Engineer: The target is an Arc-like DNA binding domain-containing protein from the Azotobacter group.

Target sequence: MSRTDSHFNLRLPKELKVKLTAAARENDRSTTTEAIARLGETFARQDIVEAKAARDALVVELSNALQAGLSAAEDLGEVRNALQEAQRVSDAKLASLRPTKENEPKQ

The starting design is an 87-residue minibinder: MREEFERLRREAERLIREAERQGEELYAFVAEQLLKIAEAWMGGVEKLEAEGAPEEEIERVKRNVRRSMRNIRRAMRRIRRELARNQ

Predicted structure:
């Protein structure tokens, strides 16, 4: 336990304590270190899920703004051309920003 | 209207700087694109006005610009909320 960390006590159900102890042994570290790592992973996973949802919503909103603009600008050639370029740049950039291998095609 | 656009530009630029400071590449990029969309629309309206286009055509385009600006502001409010949550 780090000297800069705060202390607090937890009472664990026996079944959970057994699992934690076994996992700590498998990873060659104390049960305290194992618990800290697992708690940290849990909060990090929740943050990732929430960030992904927010990012997905923004991508949809940007796409909607571009589509509405293109539909409204059909008789304004220079505006339409600028929006089409913005759409092309956005599609390419957003594809490059997708972090998962299943959804990240090689360009 | 130019004044409304300038307020939108200042807010977008503020969001871009904050997103870059936080390392939020996607939020900075989206804010940049929203600003470019607004710039394109303002340029289009101003060009029509300078060319003396029919008043009816200018008003139709202005209505479309206002609708687009509403969508842009909604997206910018989401970016602002997410950046504030990260602080």
């Amino acid at each position: 336990m780090s000297r800069t960390d705060s202390h607090f006590n937890l009472r664990l159900p026996k079944e959970l304590k057994v699992k934690l102890t076994a996992a700590a042994r498998e990873n060659d570290r104390s049960t305290t270190t194992e618990a800290i790592a697992r708690l940290g992973e849990t909060f990090a996973r929740q943050d990732i899920v929430e960030a992904k949802a927010a990012r997905d919503a923004l991508v949809v909103e940007l796409s909607n703004a571009l589509q509405a603009g293109l539909s409204a600008a059909e008789d304004l050639g220079e505006v339409r051309n600028a929006l089409q370029e913005a759409q092309r740049v956005s599609d390419a950039k957003l594809a490059s920003l997708r972090p998962t291998k299943e959804n990240e095609p090689k360009q | 209207m130019r004044e409304e656009f300038e307020r939108l530009r200042r807010e977008a630029e503020r969001l871009i700087r904050e997103a870059e400071r936080q390392g939020e590449e996607l939020y900075a990029f989206v804010a940049e694109q929203l600003l470019k969309i607004a710039e394109a629309w303002m340029g289009g309206v101003e060009k029509l006005e300078a060319e003396g286009a029919p008043e009816e055509e200018i008003e139709r385009v202005k209505r479309n610009v206002r609708r687009s600006m509403r969508n842009i502001r909604r997206a910018m409010r989401r970016i602002r909320r997410e950046l504030a949550r990260n602080q």

How does it sit?

Analyst: Its second and third helices lie against a mostly helical stretch of the target. Helix 2 covers a hydrophobic surface that includes the target's L58, L62, L66, V79 and L83. Helix 3 runs alongside, near target A54 and E61, and salt bridges dot the edges. All structures and binding effects here are computed rather than measured.

Engineer: How does Y27F+F29L affect recognition of the target?

Analyst: Predicted recognition improves greatly, and this mutant becomes the running best. Both substitutions are in helix 2. F27 keeps the tyrosine's contacts with target R55 and L58, while L29 stays on target K93 and trades V89 and S90 for L94. Shedding a hydroxyl beside a leucine may suit that nonpolar patch, but this pair alone cannot show which substitution matters.

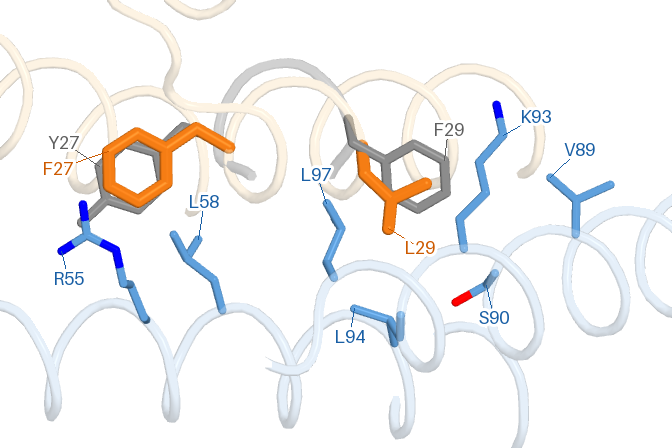
Y27F and F29L near target R55, L58, K93 and L94, with old side chains gray, new ones orange and target residues blue. Here and below, any dashes link polar atoms that lie close in one sampled model; the text counts only contacts that most of the models share.

Engineer: Is W41L+L48M a stronger or weaker binder than the running best?

Analyst: Much weaker, by prediction. In helix 2, the binder's W41 spreads across target G69, A72, A73, L76, V79 and L83, whereas leucine reaches only G69. M48 sits more closely against target L76 than the leucine it replaces. Glycine and alanines leave room for a broad ring, so losing the tryptophan is the likelier cause.

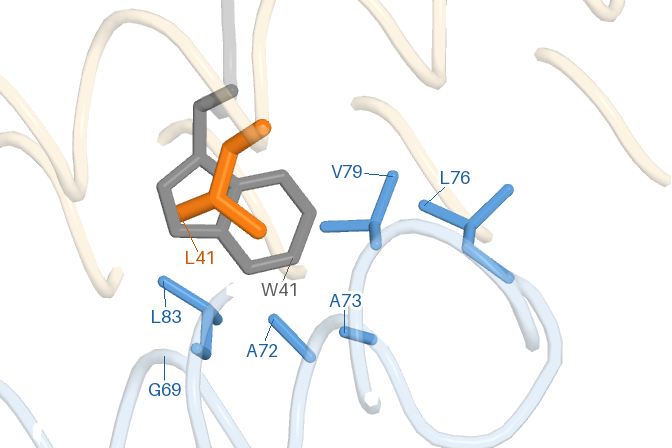
W41L beside target G69, A72, A73, L76, V79 and L83.

Engineer: Does L26F+E32W help or hurt?

Analyst: It hurts badly in the model, which no longer places the binder reliably. In helix 2, L26 rests on target R55 and V59, while E32 has no consistent partner. A phenyl ring might crowd the leucine's site, or tryptophan might be a poor replacement for an exposed charge.

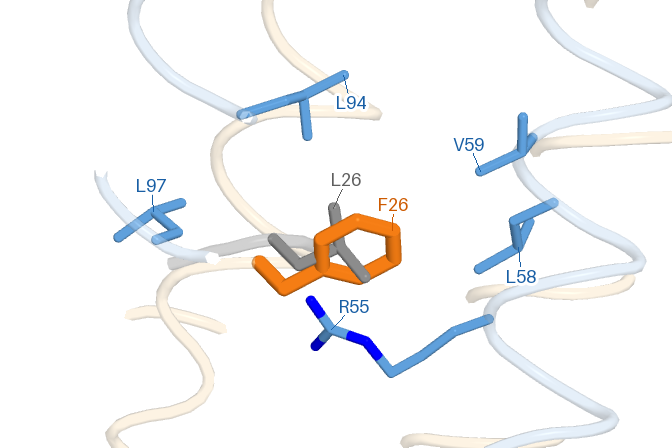
L26F near target R55, L58 and V59.

Engineer: What does N71P+E82G do to recognition?

Analyst: Predicted recognition suffers severely, and the binding arrangement becomes uncertain. The binder's N71 only grazes target A65, and E82 lies against target A54. Both belong to helix 3. Proline breaks helical hydrogen bonding and glycine loosens the backbone, so damage to the helix plausibly matters more than those contacts.

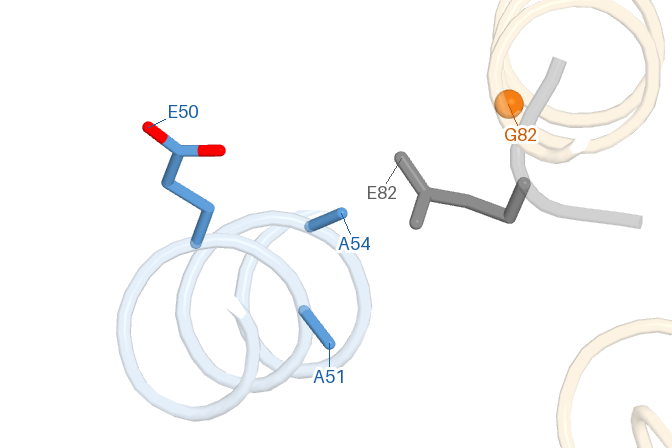
E82G near target E50, A51 and A54.

Engineer: Is Q33L stronger or weaker?

Analyst: It is predicted to be far weaker, with no dependable docking. Q33, in helix 2, touches target L62 and V89. Leucine looks reasonable for such neighbours, so the contacts don't explain the loss. Perhaps the site needs glutamine's unbranched stem and neutral polar tip.

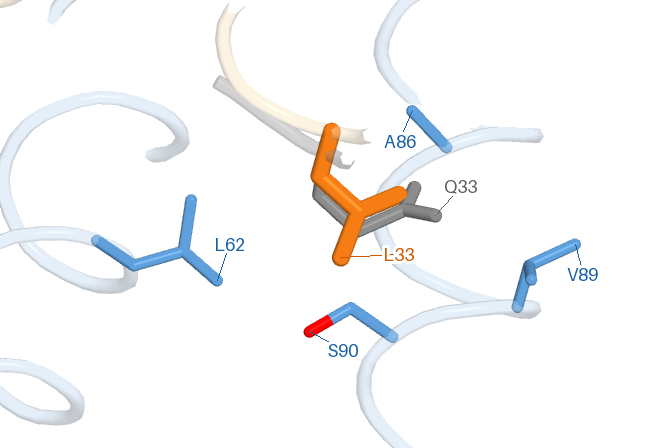
Q33L among target L62, A86, V89 and S90.

Engineer: Does E24D+K47M help or hurt?

Analyst: It is expected to hurt greatly, and the model cannot settle on a complex. E24, in the loop before helix 2, forms a salt bridge with target R55, and K47, in helix 2, lies against target E78. Aspartate shortens the reach of one charge and methionine removes the other. Either could be responsible.

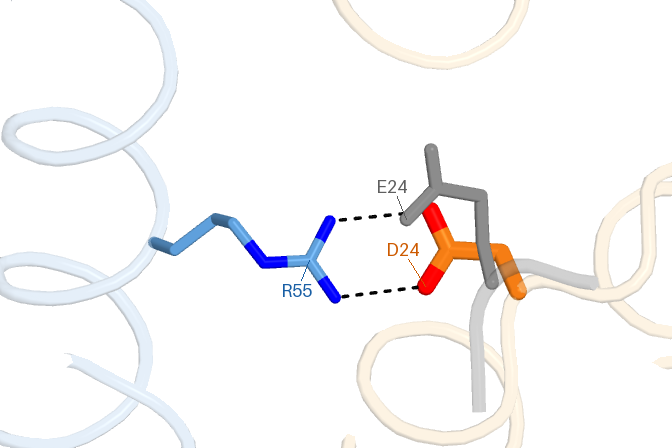
E24D beside target R55.

Engineer: How does L34F affect recognition?

Analyst: Predicted recognition improves, giving a new running best. In helix 2, the leucine contacts only target L62, while phenylalanine also covers E61 and A65. The binder's V30 loses its contact with target L62, but the broader ring apparently fills the space above that small alanine to advantage.

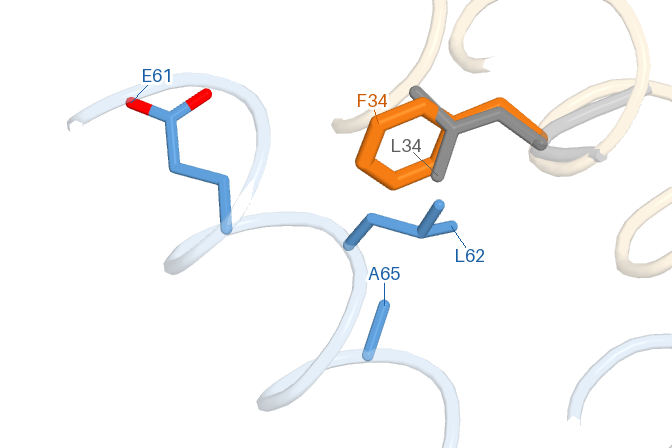
L34F against target E61, L62 and A65.

Engineer: Is A40I+M76E stronger or weaker than the running best?

Analyst: Stronger in the prediction, so both substitutions carry forward. A40, in helix 2, hardly reaches target V79, A82 and L83, while isoleucine nestles against them. Position 76, in helix 3, has no lasting target contact as either residue. Filling the hydrophobic gap is the natural explanation, though an indirect contribution from E76 remains possible.

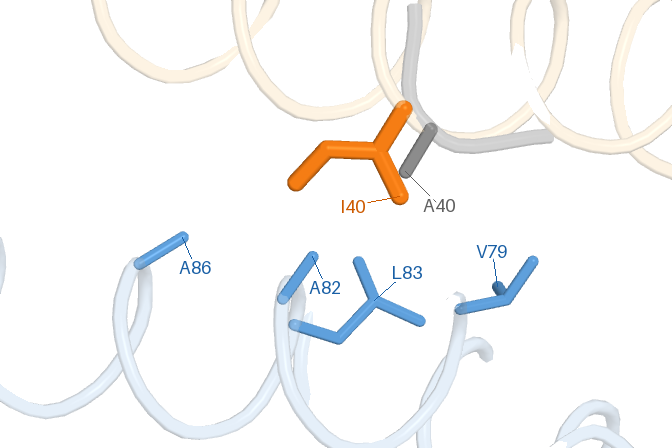
A40I beside target V79, A82, L83 and A86.

Engineer: Does Q33K+R78S help or hurt?

Analyst: It hurts heavily by prediction, leaving the binder's placement unresolved. The binder's Q33 now sits against target L62 and S90, and lysine would bring a charge beside that leucine. R78, in helix 3, leans on target L58 and pairs with E61, and serine is too short for either role. Both mutants that replace Q33 fare poorly, although here the blame may be shared.

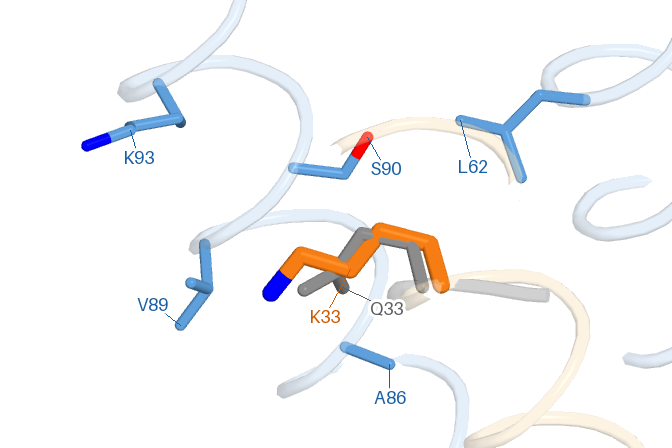
Q33K near target L62, V89, S90 and K93.

Engineer: What is the effect of E25Y+F34K on recognition?

Analyst: Modelled recognition drops sharply, and no convincing complex emerges. E25, early in helix 2, touches target L97. Lysine at binder position 34 replaces the ring covering target E61, L62 and A65. It could in principle pair with E61, but burying its charge near L62 is probably costly. The tyrosine's share is unknown.

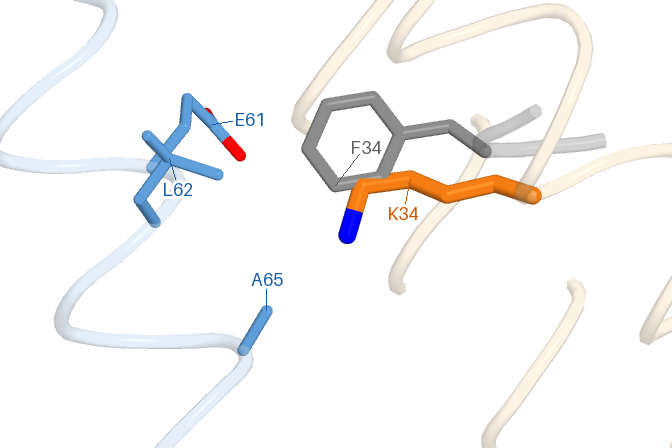
F34K beside target E61, L62 and A65.

Engineer: Is I37A a stronger or weaker binder?

Analyst: Far weaker, according to the model. I37, in the middle of helix 2, presses against target L66 and L83, and alanine only skims them. With no other substitution involved, this points to a need for hydrophobic bulk there, presumably because a methyl group leaves a cavity.

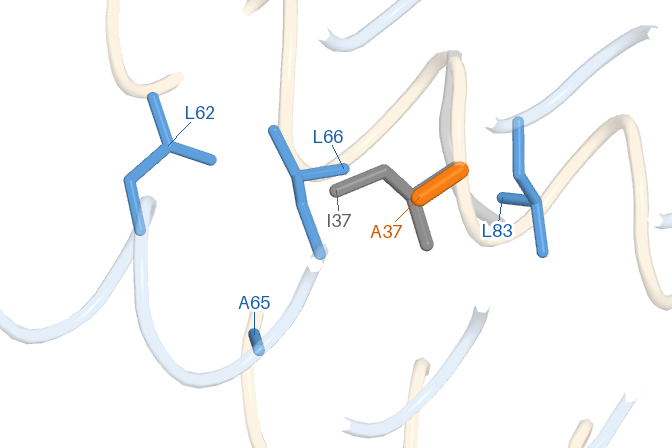
I37A near target L62, A65, L66 and L83.

Engineer: Does F34M+R78K help or hurt?

Analyst: Neither, as predicted, so the running best stays. M34 keeps target E61 and L62 but gives up A65, which the binder's I37 picks up. K78 preserves both the contact with target L58 and the salt bridge to E61. Each substitution retains the general chemistry of its position, which probably explains the tolerance.

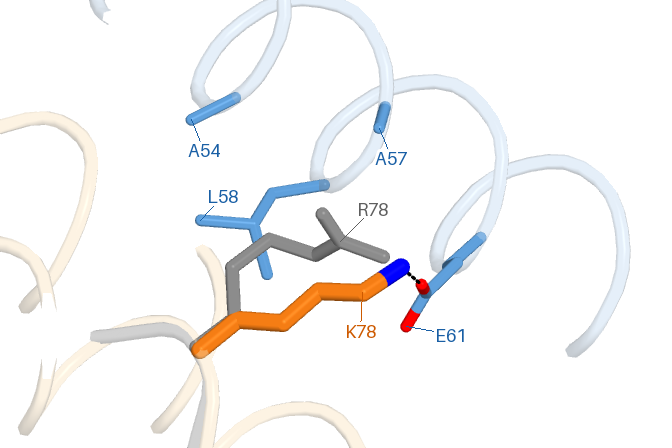
R78K near target A57, L58 and E61.

Engineer: How does V30A+R85N affect recognition?

Analyst: Predicted recognition looks essentially the same, and the pair is not kept. In helix 2, A30 still touches target L58, as valine does. Near the end of helix 3, N85 loses the arginine's salt bridge with target E50. That peripheral pairing seems dispensable, perhaps because water competes for both charges.

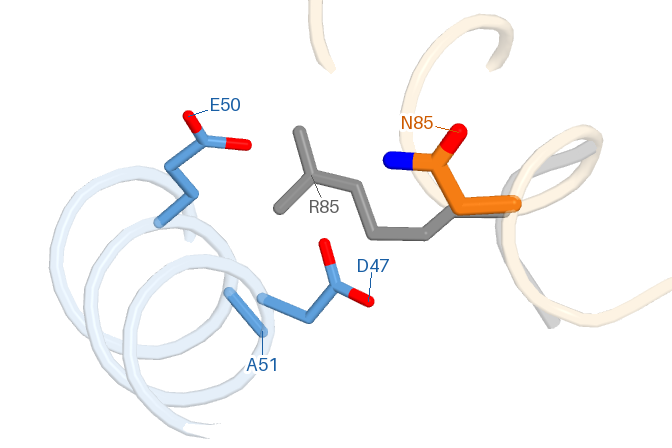
R85N near target D47, E50 and A51.

Engineer: Is N86D stronger or weaker than the running best?

Analyst: About on par in the prediction, so it is not adopted. N86, at the tip of helix 3, has no regular target partner, while aspartate forms a salt bridge with target R55. That arginine already pairs with the binder's E24, so another exposed partner may add little.

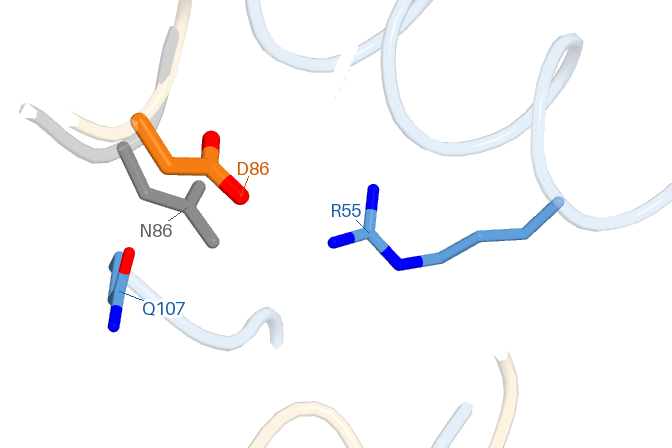
N86D near target R55 and Q107.

Engineer: Does K36L help or hurt?

Analyst: Neither, in the model, and lysine stays. In helix 2, K36 just brushes target A86, and leucine makes firmer contact. Covering a lone alanine probably buries too little surface to matter.

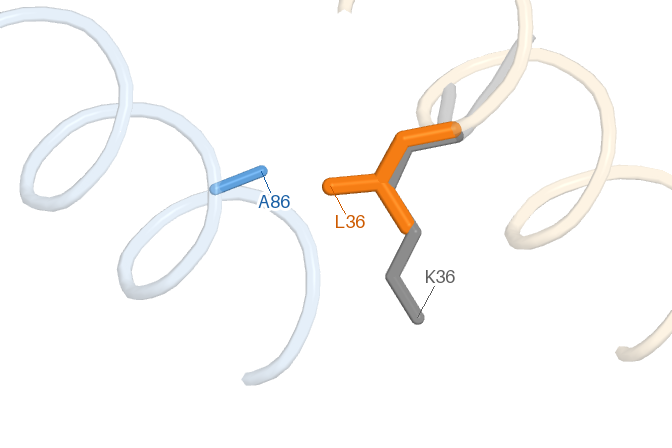
K36L beside target A86.

Engineer: What does L29F do to recognition?

Analyst: Predicted recognition is about unchanged, so leucine remains. The binder's L29 contacts target K93, L94 and L97. Restoring phenylalanine keeps K93 and L94 and exchanges L97 for V89 and S90, so either hydrophobic shape seems to serve. This suggests Y27F drives the earlier gain, although the surrounding design now differs.

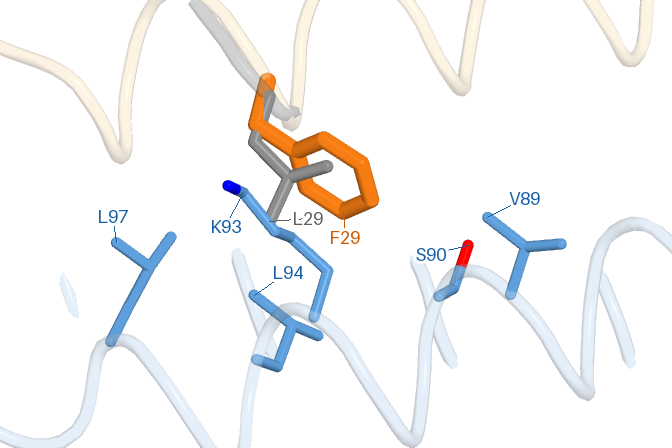
L29F among target V89, S90, K93, L94 and L97.

Engineer: Which design comes out best overall?

Analyst: The one carrying Y27F+F29L+L34F+A40I+M76E. It is predicted to bind far better than the starting design, with a confidently modelled interface.

Final sequence: MREEFERLRREAERLIREAERQGEELFALVAEQFLKIAEIWMGGVEKLEAEGAPEEEIERVKRNVRRSMRNIRRAERRIRRELARNQ

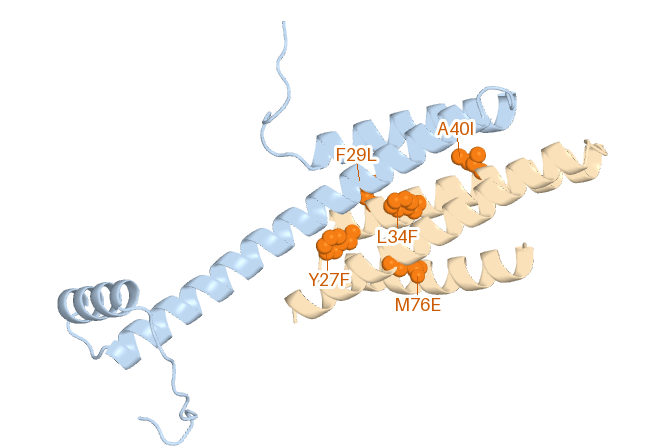
The whole final complex, with the target pale blue, the binder pale orange and side chains that differ from the start shown as orange spheres.

Engineer: What does this target want from a binder?

Analyst: The predictions favor a well-filled hydrophobic face on helix 2. That means F27 against target R55 and L58, a large nonpolar residue at 34 over target L62, I37 against target L66 and L83, I40 against target V79, A82 and L83, and W41 across the patch around target G69. Position 29 accepts leucine or phenylalanine.

They also favor keeping the binder's Q33 and a long positive side chain at 78 facing target E61. On less direct evidence, the binder's E24, L26 and K47 are worth preserving. Adding or removing salt bridges at the end of helix 3 changes little. The changes to avoid are shrinking 37 or 41 and, judging from paired substitutions, putting a positive charge at 33 or 34 or placing proline or glycine within helix 3.